The starting design is an 84-residue minibinder that lays its fourth strand against a bacterial thioredoxin domain-containing protein. Binding was never measured: every structure and outcome here is a computed prediction.

Target sequence: MNLKKAPELITSEWVNGDDVPPTLEGLSGRVILLECFQMLCPGCVSHALPQARRADLAFRDKGLVVLGLHSVFEHHEAQGHRAALAAFMHENRITFPVAIDAPATTGFIPQTMTRYGMQGTPTTLLIDAGGHIRMQRFGSITDLELGVAIGSLLNEAGEPAAPTTP

Starting binder sequence: DENRFVMVLYAKDEDGSLYEVRVALGPDVVVVRLEALDKYGERHDGTMFIQLEPDFDVNDDSMLELLAKPRGKEMVPITEAEFN

Folding the sequences together gives this model.
């Protein structure tokens, strides 16, 4: 299997983060659901973020960490600020940590979105306990597909390392 | 600071999903808002961006071709009435 190591997130700020902002390296050993969204993206609001909330509630005691990434590539003045994001999260009951994707140094596409080659929002990533990308999906995913994928990765995280010699 | 809206087009893919495609131009990127209704009646919304090659000419045919390639699907134009 040719697994891609997830690059670190490039972020400017965090909301609902702890004293030390999360990093993918610091979360090694945990399965990560990363929901890349924009607060003005209709599909993010209607489907992807509620789904991420359900996954957080269902699996946080089983080893899943849910993170959001606010990757702004349109309507920058309306949605690009921490205060707007914090208000949006409060009103939509989003309690898992959310980062602001660091703005582009040139152009319009923020830095993590560029680094991951994302197409737009919503984009859902699953990163396994070893830090490898196992899913990167633009658009919607059913709860059944997502739940099966999370459960499979959580089961893998509980398995002891196999010896290298038979 | 805002992308400039330039067109709306409607399309159907080979699986029977129907699309409303709203296109806005930025300096180096096209922003596309997709509203899709799949063959099971489920609504899917997403916003994507496509970085443009120099001299890319934005029109109905070029946009459908541009959207079809990364999805691996053929897309044909339909009318607004057919989408609704």
């Amino acid at each position: 299997m040719n697994l891609k190591k997830a690059p670190e997130l490039i972020t400017s700020e965090w909301v609902n983060g702890d004293d030390v902002p999360p990093t993918l390296e610091g979360l090694s050993g945990r399965v990560i659901l990363l929901e890349c969204f924009q607060m003005l993206c209709p599909g993010c609001v209607s489907h992807a973020l509620p789904q991420a909330r359900r996954a957080d509630l269902a699996f946080r005691d089983k080893g899943l960490v849910v993170l959001g990434l606010h990757s702004v590539f349109e309507h920058h003045e309306a949605q690009g600020h921490r205060a707007a994001l914090a208000a949006f999260m409060h009103e939509n009951r989003i309690t898992f940590p959310v980062a602001i994707d660091a703005p582009a140094t040139t152009g319009f596409i923020p830095q993590t979105m560029t680094r991951y080659g994302m197409q737009g929002t919503p984009t859902t990533l699953l990163i396994d306990a070893g830090g490898h990308i196992r899913m990167q999906r633009f658009g919607s995913i059913t709860d059944l597909e997502l739940g099966v994928a999370i459960g499979s990765l959580l089961n893998e995280a509980g398995e002891p390392a196999a010896p290298t010699t038979p | 600071d805002e992308n400039r809206f330039v067109m709306v087009l409607y399309a159907k893919d080979e699986d029977g999903s129907l699309y409303e495609v709203r296109v806005a131009l930025g300096p180096d990127v096209v922003v596309v808002r997709l509203e899709a209704l799949d063959k099971y009646g489920e609504r899917h919304d997403g916003t994507m961006f496509i970085q443009l090659e120099p001299d890319f000419d934005v029109n109905d045919d070029s946009m459908l071709e541009l959207l079809a390639k990364p999805r691996g699907k053929e897309m044909v134009p339909i009318t607004e009435a057919e989408f609704n």

On binder strand 4, T47 and F49 form backbone-to-backbone hydrogen bonds with target T121 and Q119, respectively. Both rest on target F73, and F49 also reaches target I109, M113, Q119 and G120. Between them, M48 lies against target F138, while binder H44 hydrogen-bonds to target S140. From binder strand 3, V31 meets target F73, and R33 touches target P42 and forms a salt bridge with E74. Binder P27, in a loop, sits against target F108.

Each variant is built on and compared with the reference, the best design so far, which is initially the starting design. All substitutions are in the binder.

## Variant 1: M48→F

M48→F is predicted to make a worse binder. The flexible methionine against target F138 becomes a rigid ring, and the binder can no longer be placed reliably. Aromatic rings can pair well, but this spot may not accommodate the shape. M48 stays.

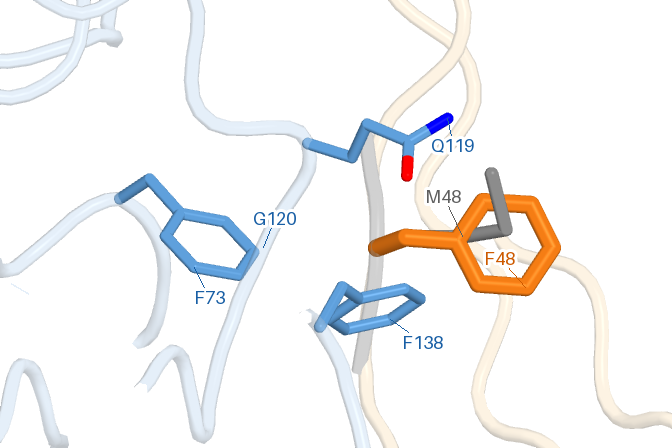
M48→F with target F73, Q119, G120 and F138; close-ups show the old side chain in gray, the new one in orange and target residues in blue. In every panel, a dashed line is a polar contact in that particular model; the text follows the consensus of the predictions, so the two can differ.

## Variant 2: V31→W/M48→N

Compared with the reference, V31→W/M48→N produces far looser predicted binding. A bulky tryptophan replaces the small valine on target F73, and a polar amide replaces the methionine on target F138. No dependable pose emerges, and this variant alone cannot apportion the blame.

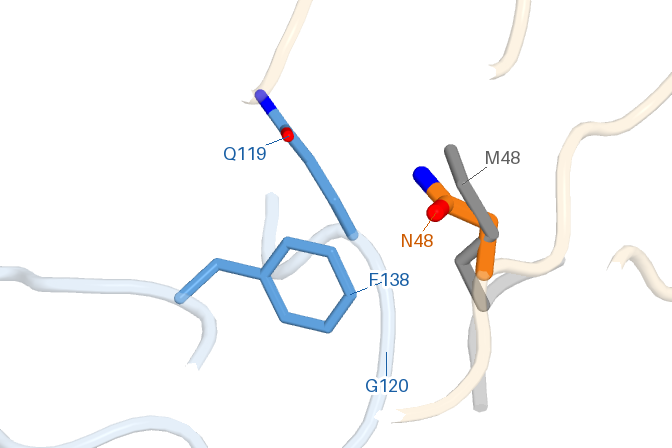
M48→N with target Q119, G120 and F138.

## Variant 3: V31→I/H44→E

With V31→I/H44→E, predicted binding goes down. Isoleucine adds a carbon beside target F73, and glutamate puts a negative charge where histidine bonded to target S140. Either could be responsible, as the complex is too uncertain to interpret.

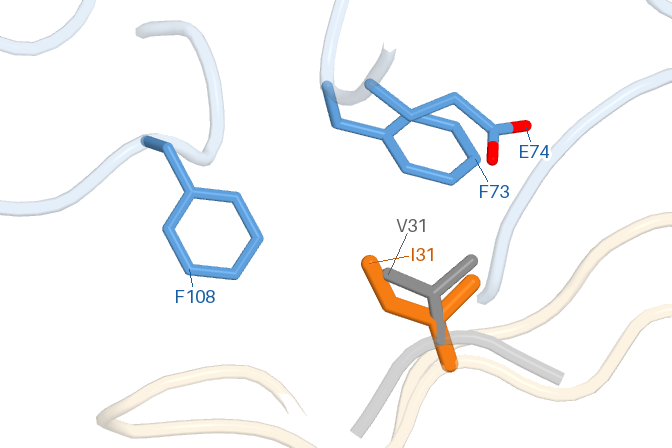
V31→I with target F73, E74 and F108.

## Variant 4: E2→A/M48→K

E2→A/M48→K is expected to make a far worse binder. The binder's loop residue E2 has no lasting contact to lose, so suspicion falls on the charged lysine replacing the nonpolar partner of target F138. That remains an inference, since the two are not separated and the pose is unresolved.

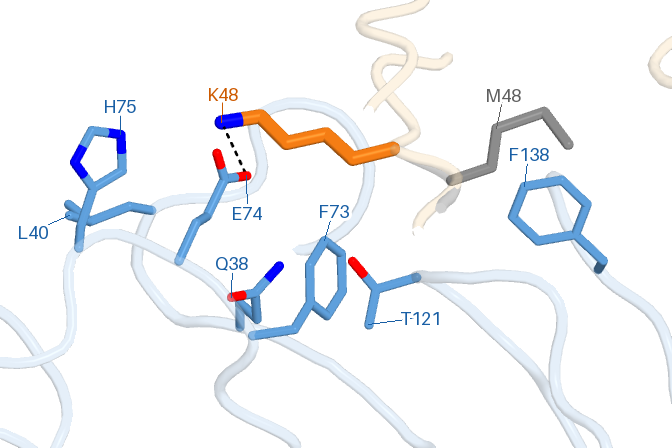
M48→K with target residues including F73, T121 and F138.

## Variant 5: D1→H

Set against the reference, D1→H gives equivalent modelled binding. Neither aspartate nor histidine at the binder's N-terminus holds a steady contact with the target, which fits the lack of effect. D1 stays.

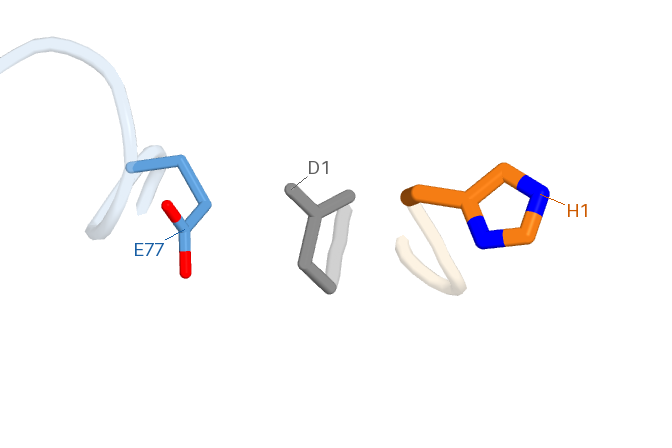
D1→H with target E77.

## Variant 6: V29→K

After V29→K, predicted binding stays put. Valine on strand 3 only grazes target F108, whereas lysine lies against that ring and hydrogen-bonds to the backbone of target F73. The cost of ordering and partly burying a long, charged chain may cancel these gains. The reference is unchanged.

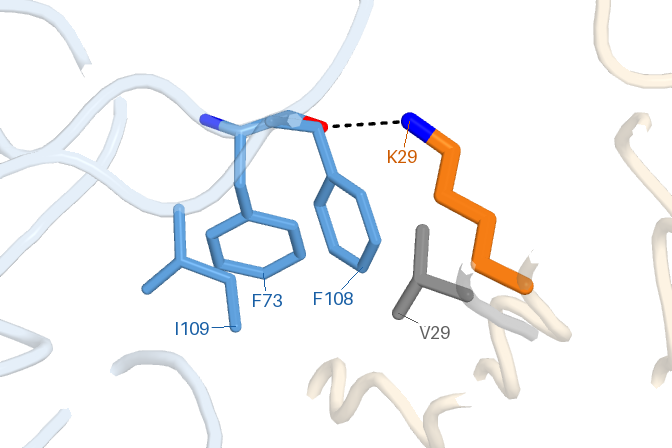
V29→K with target F73, F108 and I109.

## Variant 7: N3→I/T47→D

N3→I/T47→D is modelled as a worse binder, with no trustworthy placement. In the reference, binder N3 brushes target E74 from a loop and T47 rests on target F73. An aspartate at 47 could suit both that ring and the neighbouring acid poorly, though I3 may also contribute.

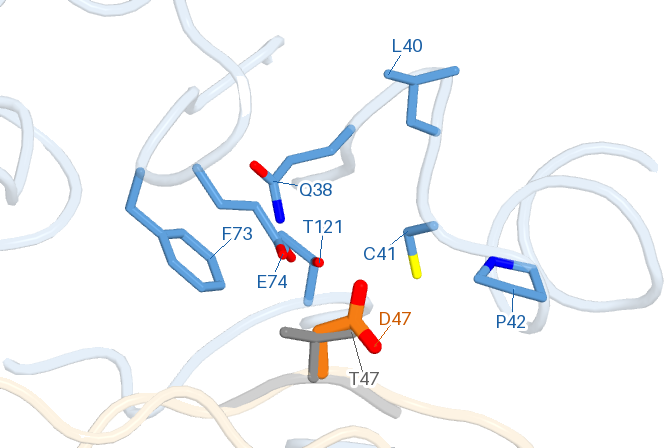
T47→D with target residues including C41, F73, E74 and T121.

## Variant 8: M48→N

M48→N alone produces looser predicted binding than the reference. The pose is uncertain, but a short, polar asparagine is plausibly a poor substitute for methionine against target F138. The larger drop in variant 2 suggests that W31 does additional harm there.

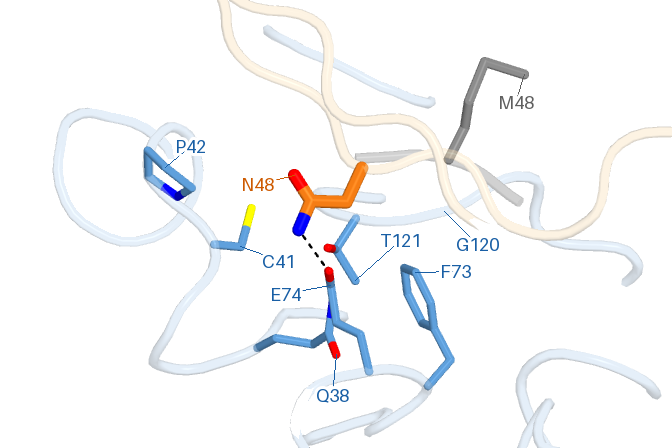
M48→N with target residues including F73, G120 and T121.

## Variant 9: D28→P

With D28→P, computed binding holds level. This loop position gives up a faint contact with target G107, and binder V29 takes over from P27 against target F108. The exchange appears roughly even, and the proline is not kept.

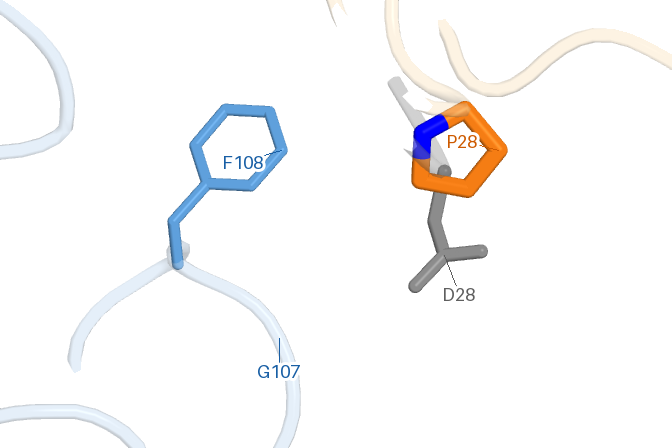
D28→P with target G107 and F108.

## Variant 10: V29→Y

V29→Y is predicted to make a better binder. Tyrosine settles against target F108, which valine hardly reached. Binder F49 now meets F108 too, while P27 lets go of it. Since lysine also reached F108 without benefit, the gain may come from pairing two broad aromatic surfaces. This variant becomes the reference.

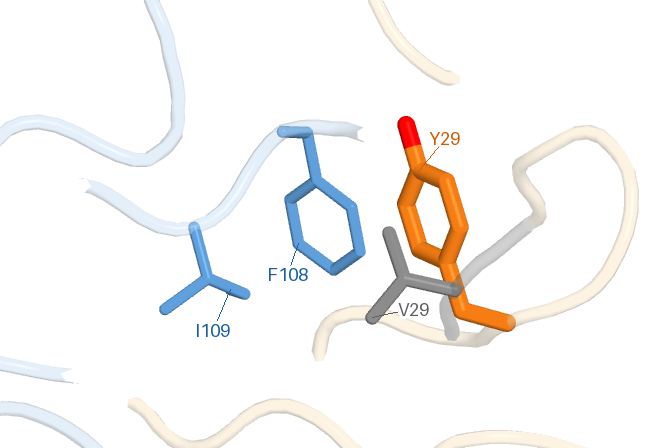
V29→Y with target F108 and I109.

## Variant 11: F49→P

Compared with the Y29 reference, F49→P produces tighter predicted binding. Proline keeps the contacts with target F73, F108 and I109 but loses those with M113, Q119 and G120, including the backbone hydrogen bond to Q119. Elsewhere, binder D1 gains contact with target H75, and binder H44 stops resting on target S140.

These contacts do not explain the improvement. One possibility is that proline's ring fixes the backbone in a useful shape while still presenting a nonpolar surface. P49 joins Y29 in the reference.

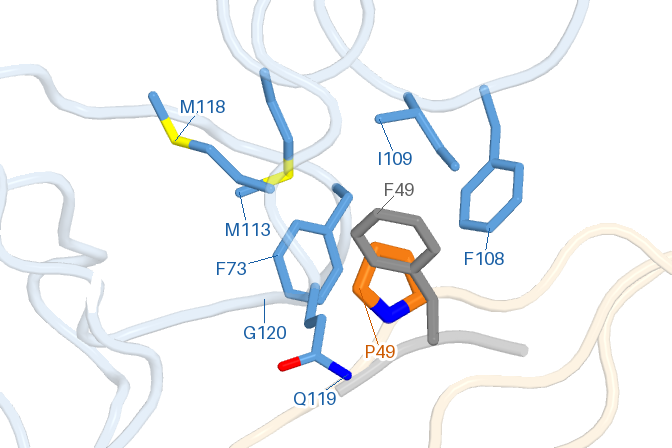
F49→P with target residues including F73, F108, I109, M113 and Q119.

## Variant 12: T47→R

After T47→R, predicted binding stays about where it is. Arginine retains the contact with target F73 and the backbone bond to T121, and it adds contacts with target C41 and E74, forming a salt bridge to the latter. Binder D1 loses target H75 and binder R33 loses target P42, which may offset the additions. The reference keeps T47.

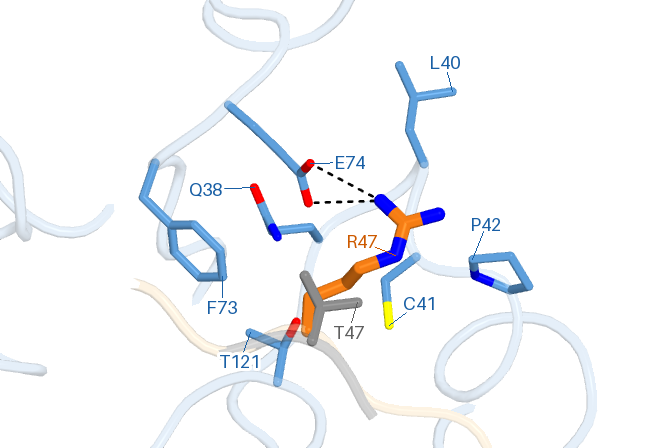
T47→R with target residues including C41, P42, F73, E74 and T121.

## Variant 13: M48→F

M48→F, now alongside Y29 and P49, is expected to make a worse binder. Methionine in this reference touches both target Q119 and F138, while phenylalanine keeps only F138. Binder P49 gains target M113, and binder D1 loses target H75. Together with variants 1 and 8, this suggests that position 48 needs flexibility as well as nonpolar character.

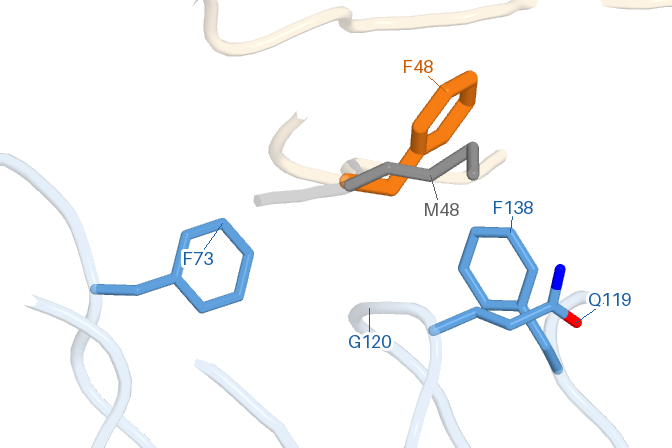
M48→F with target F73, Q119, G120 and F138.

## Variant 14: N3→T

Relative to the reference, N3→T gives equivalent computed binding. Asparagine only skims target E74 and threonine finds no regular partner, so little seems to depend on this loop contact. N3 stays.

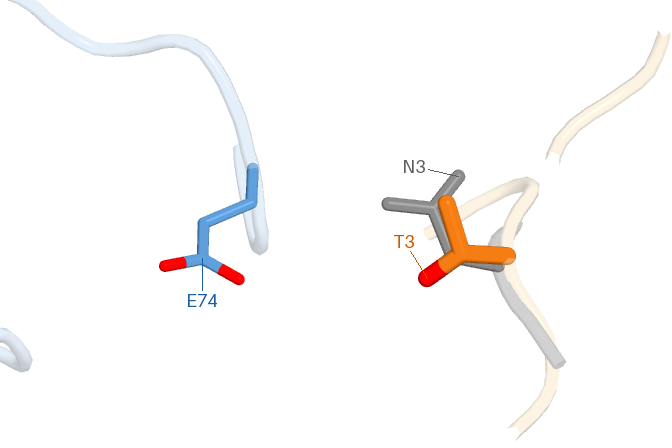
N3→T with target E74.

## Variant 15: Y29→I

With Y29→I, predicted binding falls. Isoleucine still touches target F108, but binder P49 no longer does. Tyrosine may therefore both cover F108 and hold it within reach of strand 4, a role the branched aliphatic chain does not seem to fill. Y29 is retained.

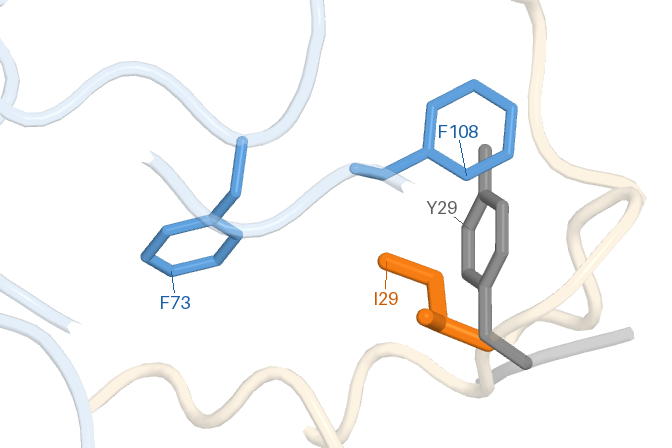
Y29→I with target F73 and F108.

## Variant 16: T47→R/M48→F

T47→R/M48→F is modelled as a far worse binder. R47 makes the contacts seen in variant 12, plus a hydrogen bond to the backbone of target L40. F48 keeps target F138 but again loses Q119. Binder D1 gains target H76, binder P49 gains target M113, and binder R33 leaves target P42.

The single substitutions point to F48 as the likelier liability, but the contacts do not show why the pair fares so much worse. The reference stands.

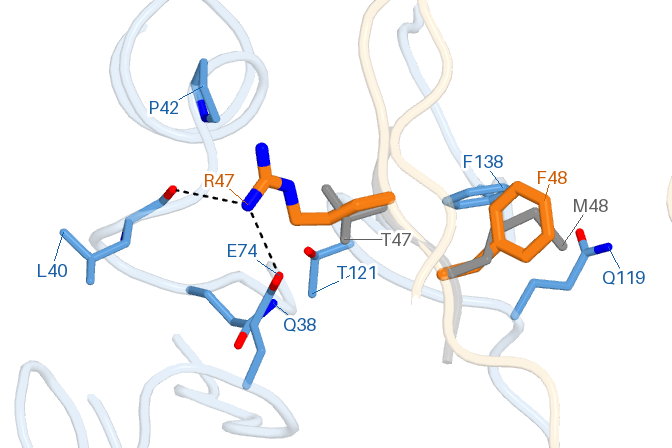
T47→R/M48→F with target residues including L40, E74, Q119, T121 and F138.

## Variant 17: V8→E/T47→R

Against the reference, V8→E/T47→R produces much the same predicted binding. Position 8, on strand 1, has no stable target contact with either side chain. R47 again reaches target C41 and bridges to E74, while binder H44 returns to target S140 and binder R33 loses target P42. The outcome matches that of arginine alone, and neither substitution is carried forward.

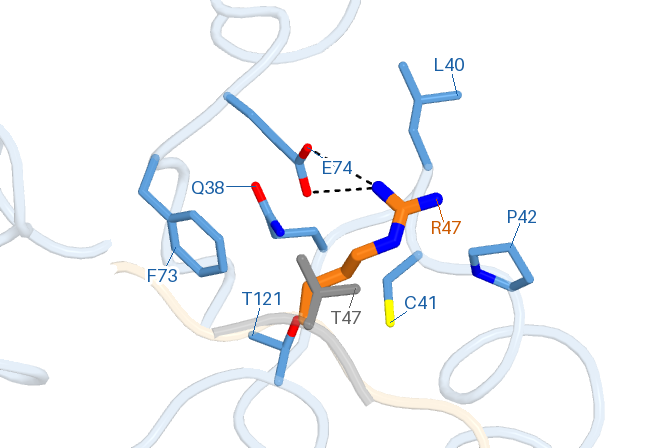
T47→R with target residues including C41, F73, E74 and T121.

## Variant 18: T47→R/P70→V

With T47→R/P70→V, predicted binding goes up. R47 keeps threonine's contacts with target F73 and T121 and adds C41 and the E74 salt bridge. In binder helix 1, P70 has no consistent contact, whereas V70 makes a backbone hydrogen bond to target Q119. Binder D1 also touches and hydrogen-bonds to target H76, binder H44 rests on target S140, and binder R33 loses target P42.

Because T47→R alone is neutral, P70→V appears to make the difference, although it may need the arginine beside it. Replacing proline restores a backbone NH and relaxes the local geometry, which could let the helix engage target Q119. Both substitutions are kept.

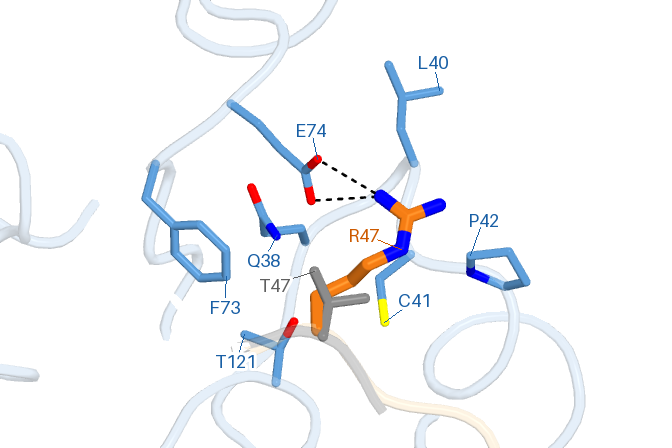
T47→R with target Q38, L40, C41, P42, F73, E74 and T121.

## The resulting design

Variant 18 is the best design overall and carries V29→Y/T47→R/F49→P/P70→V. It is predicted to bind far better than the starting design, and its interface is modelled with confidence.

Final binder sequence: DENRFVMVLYAKDEDGSLYEVRVALGPDYVVVRLEALDKYGERHDGRMPIQLEPDFDVNDDSMLELLAKVRGKEMVPITEAEFN

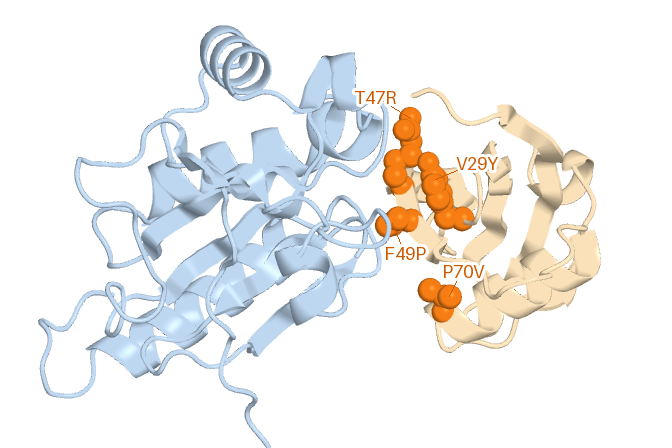
The whole final complex, with the target in pale blue, the binder in pale orange and side chains that differ from the start as orange spheres.

## What this target wants from a binder

The predictions favor nonpolar cover for target F73, F108 and I109, supplied by an aromatic tyrosine at binder position 29, a compact proline at 49 and valine at 31. Larger residues at 31 appear only in pairs, both unfavorable. At binder position 48, they favor flexible, nonpolar methionine against target Q119 and F138, with binder L34 and R71 also lining F138.

Polar contacts surround this core. Binder position 47 pairs its backbone with target T121 and accepts threonine or arginine, the latter bridging to target E74. With R47 present, valine is favored over proline at 70, where it joins binder R71 in hydrogen-bonding to target Q119. Binder H44 bonds to target S140, and binder D1 meets target H75, H76 and E77.

The predictions argue against phenylalanine or asparagine at binder position 48 and against trading Y29 for isoleucine. Lysine at 48 and aspartate at 47 are also suspect, though each is seen only with another substitution. Extra hydrogen bonds or salt bridges do not by themselves ensure tighter predicted binding.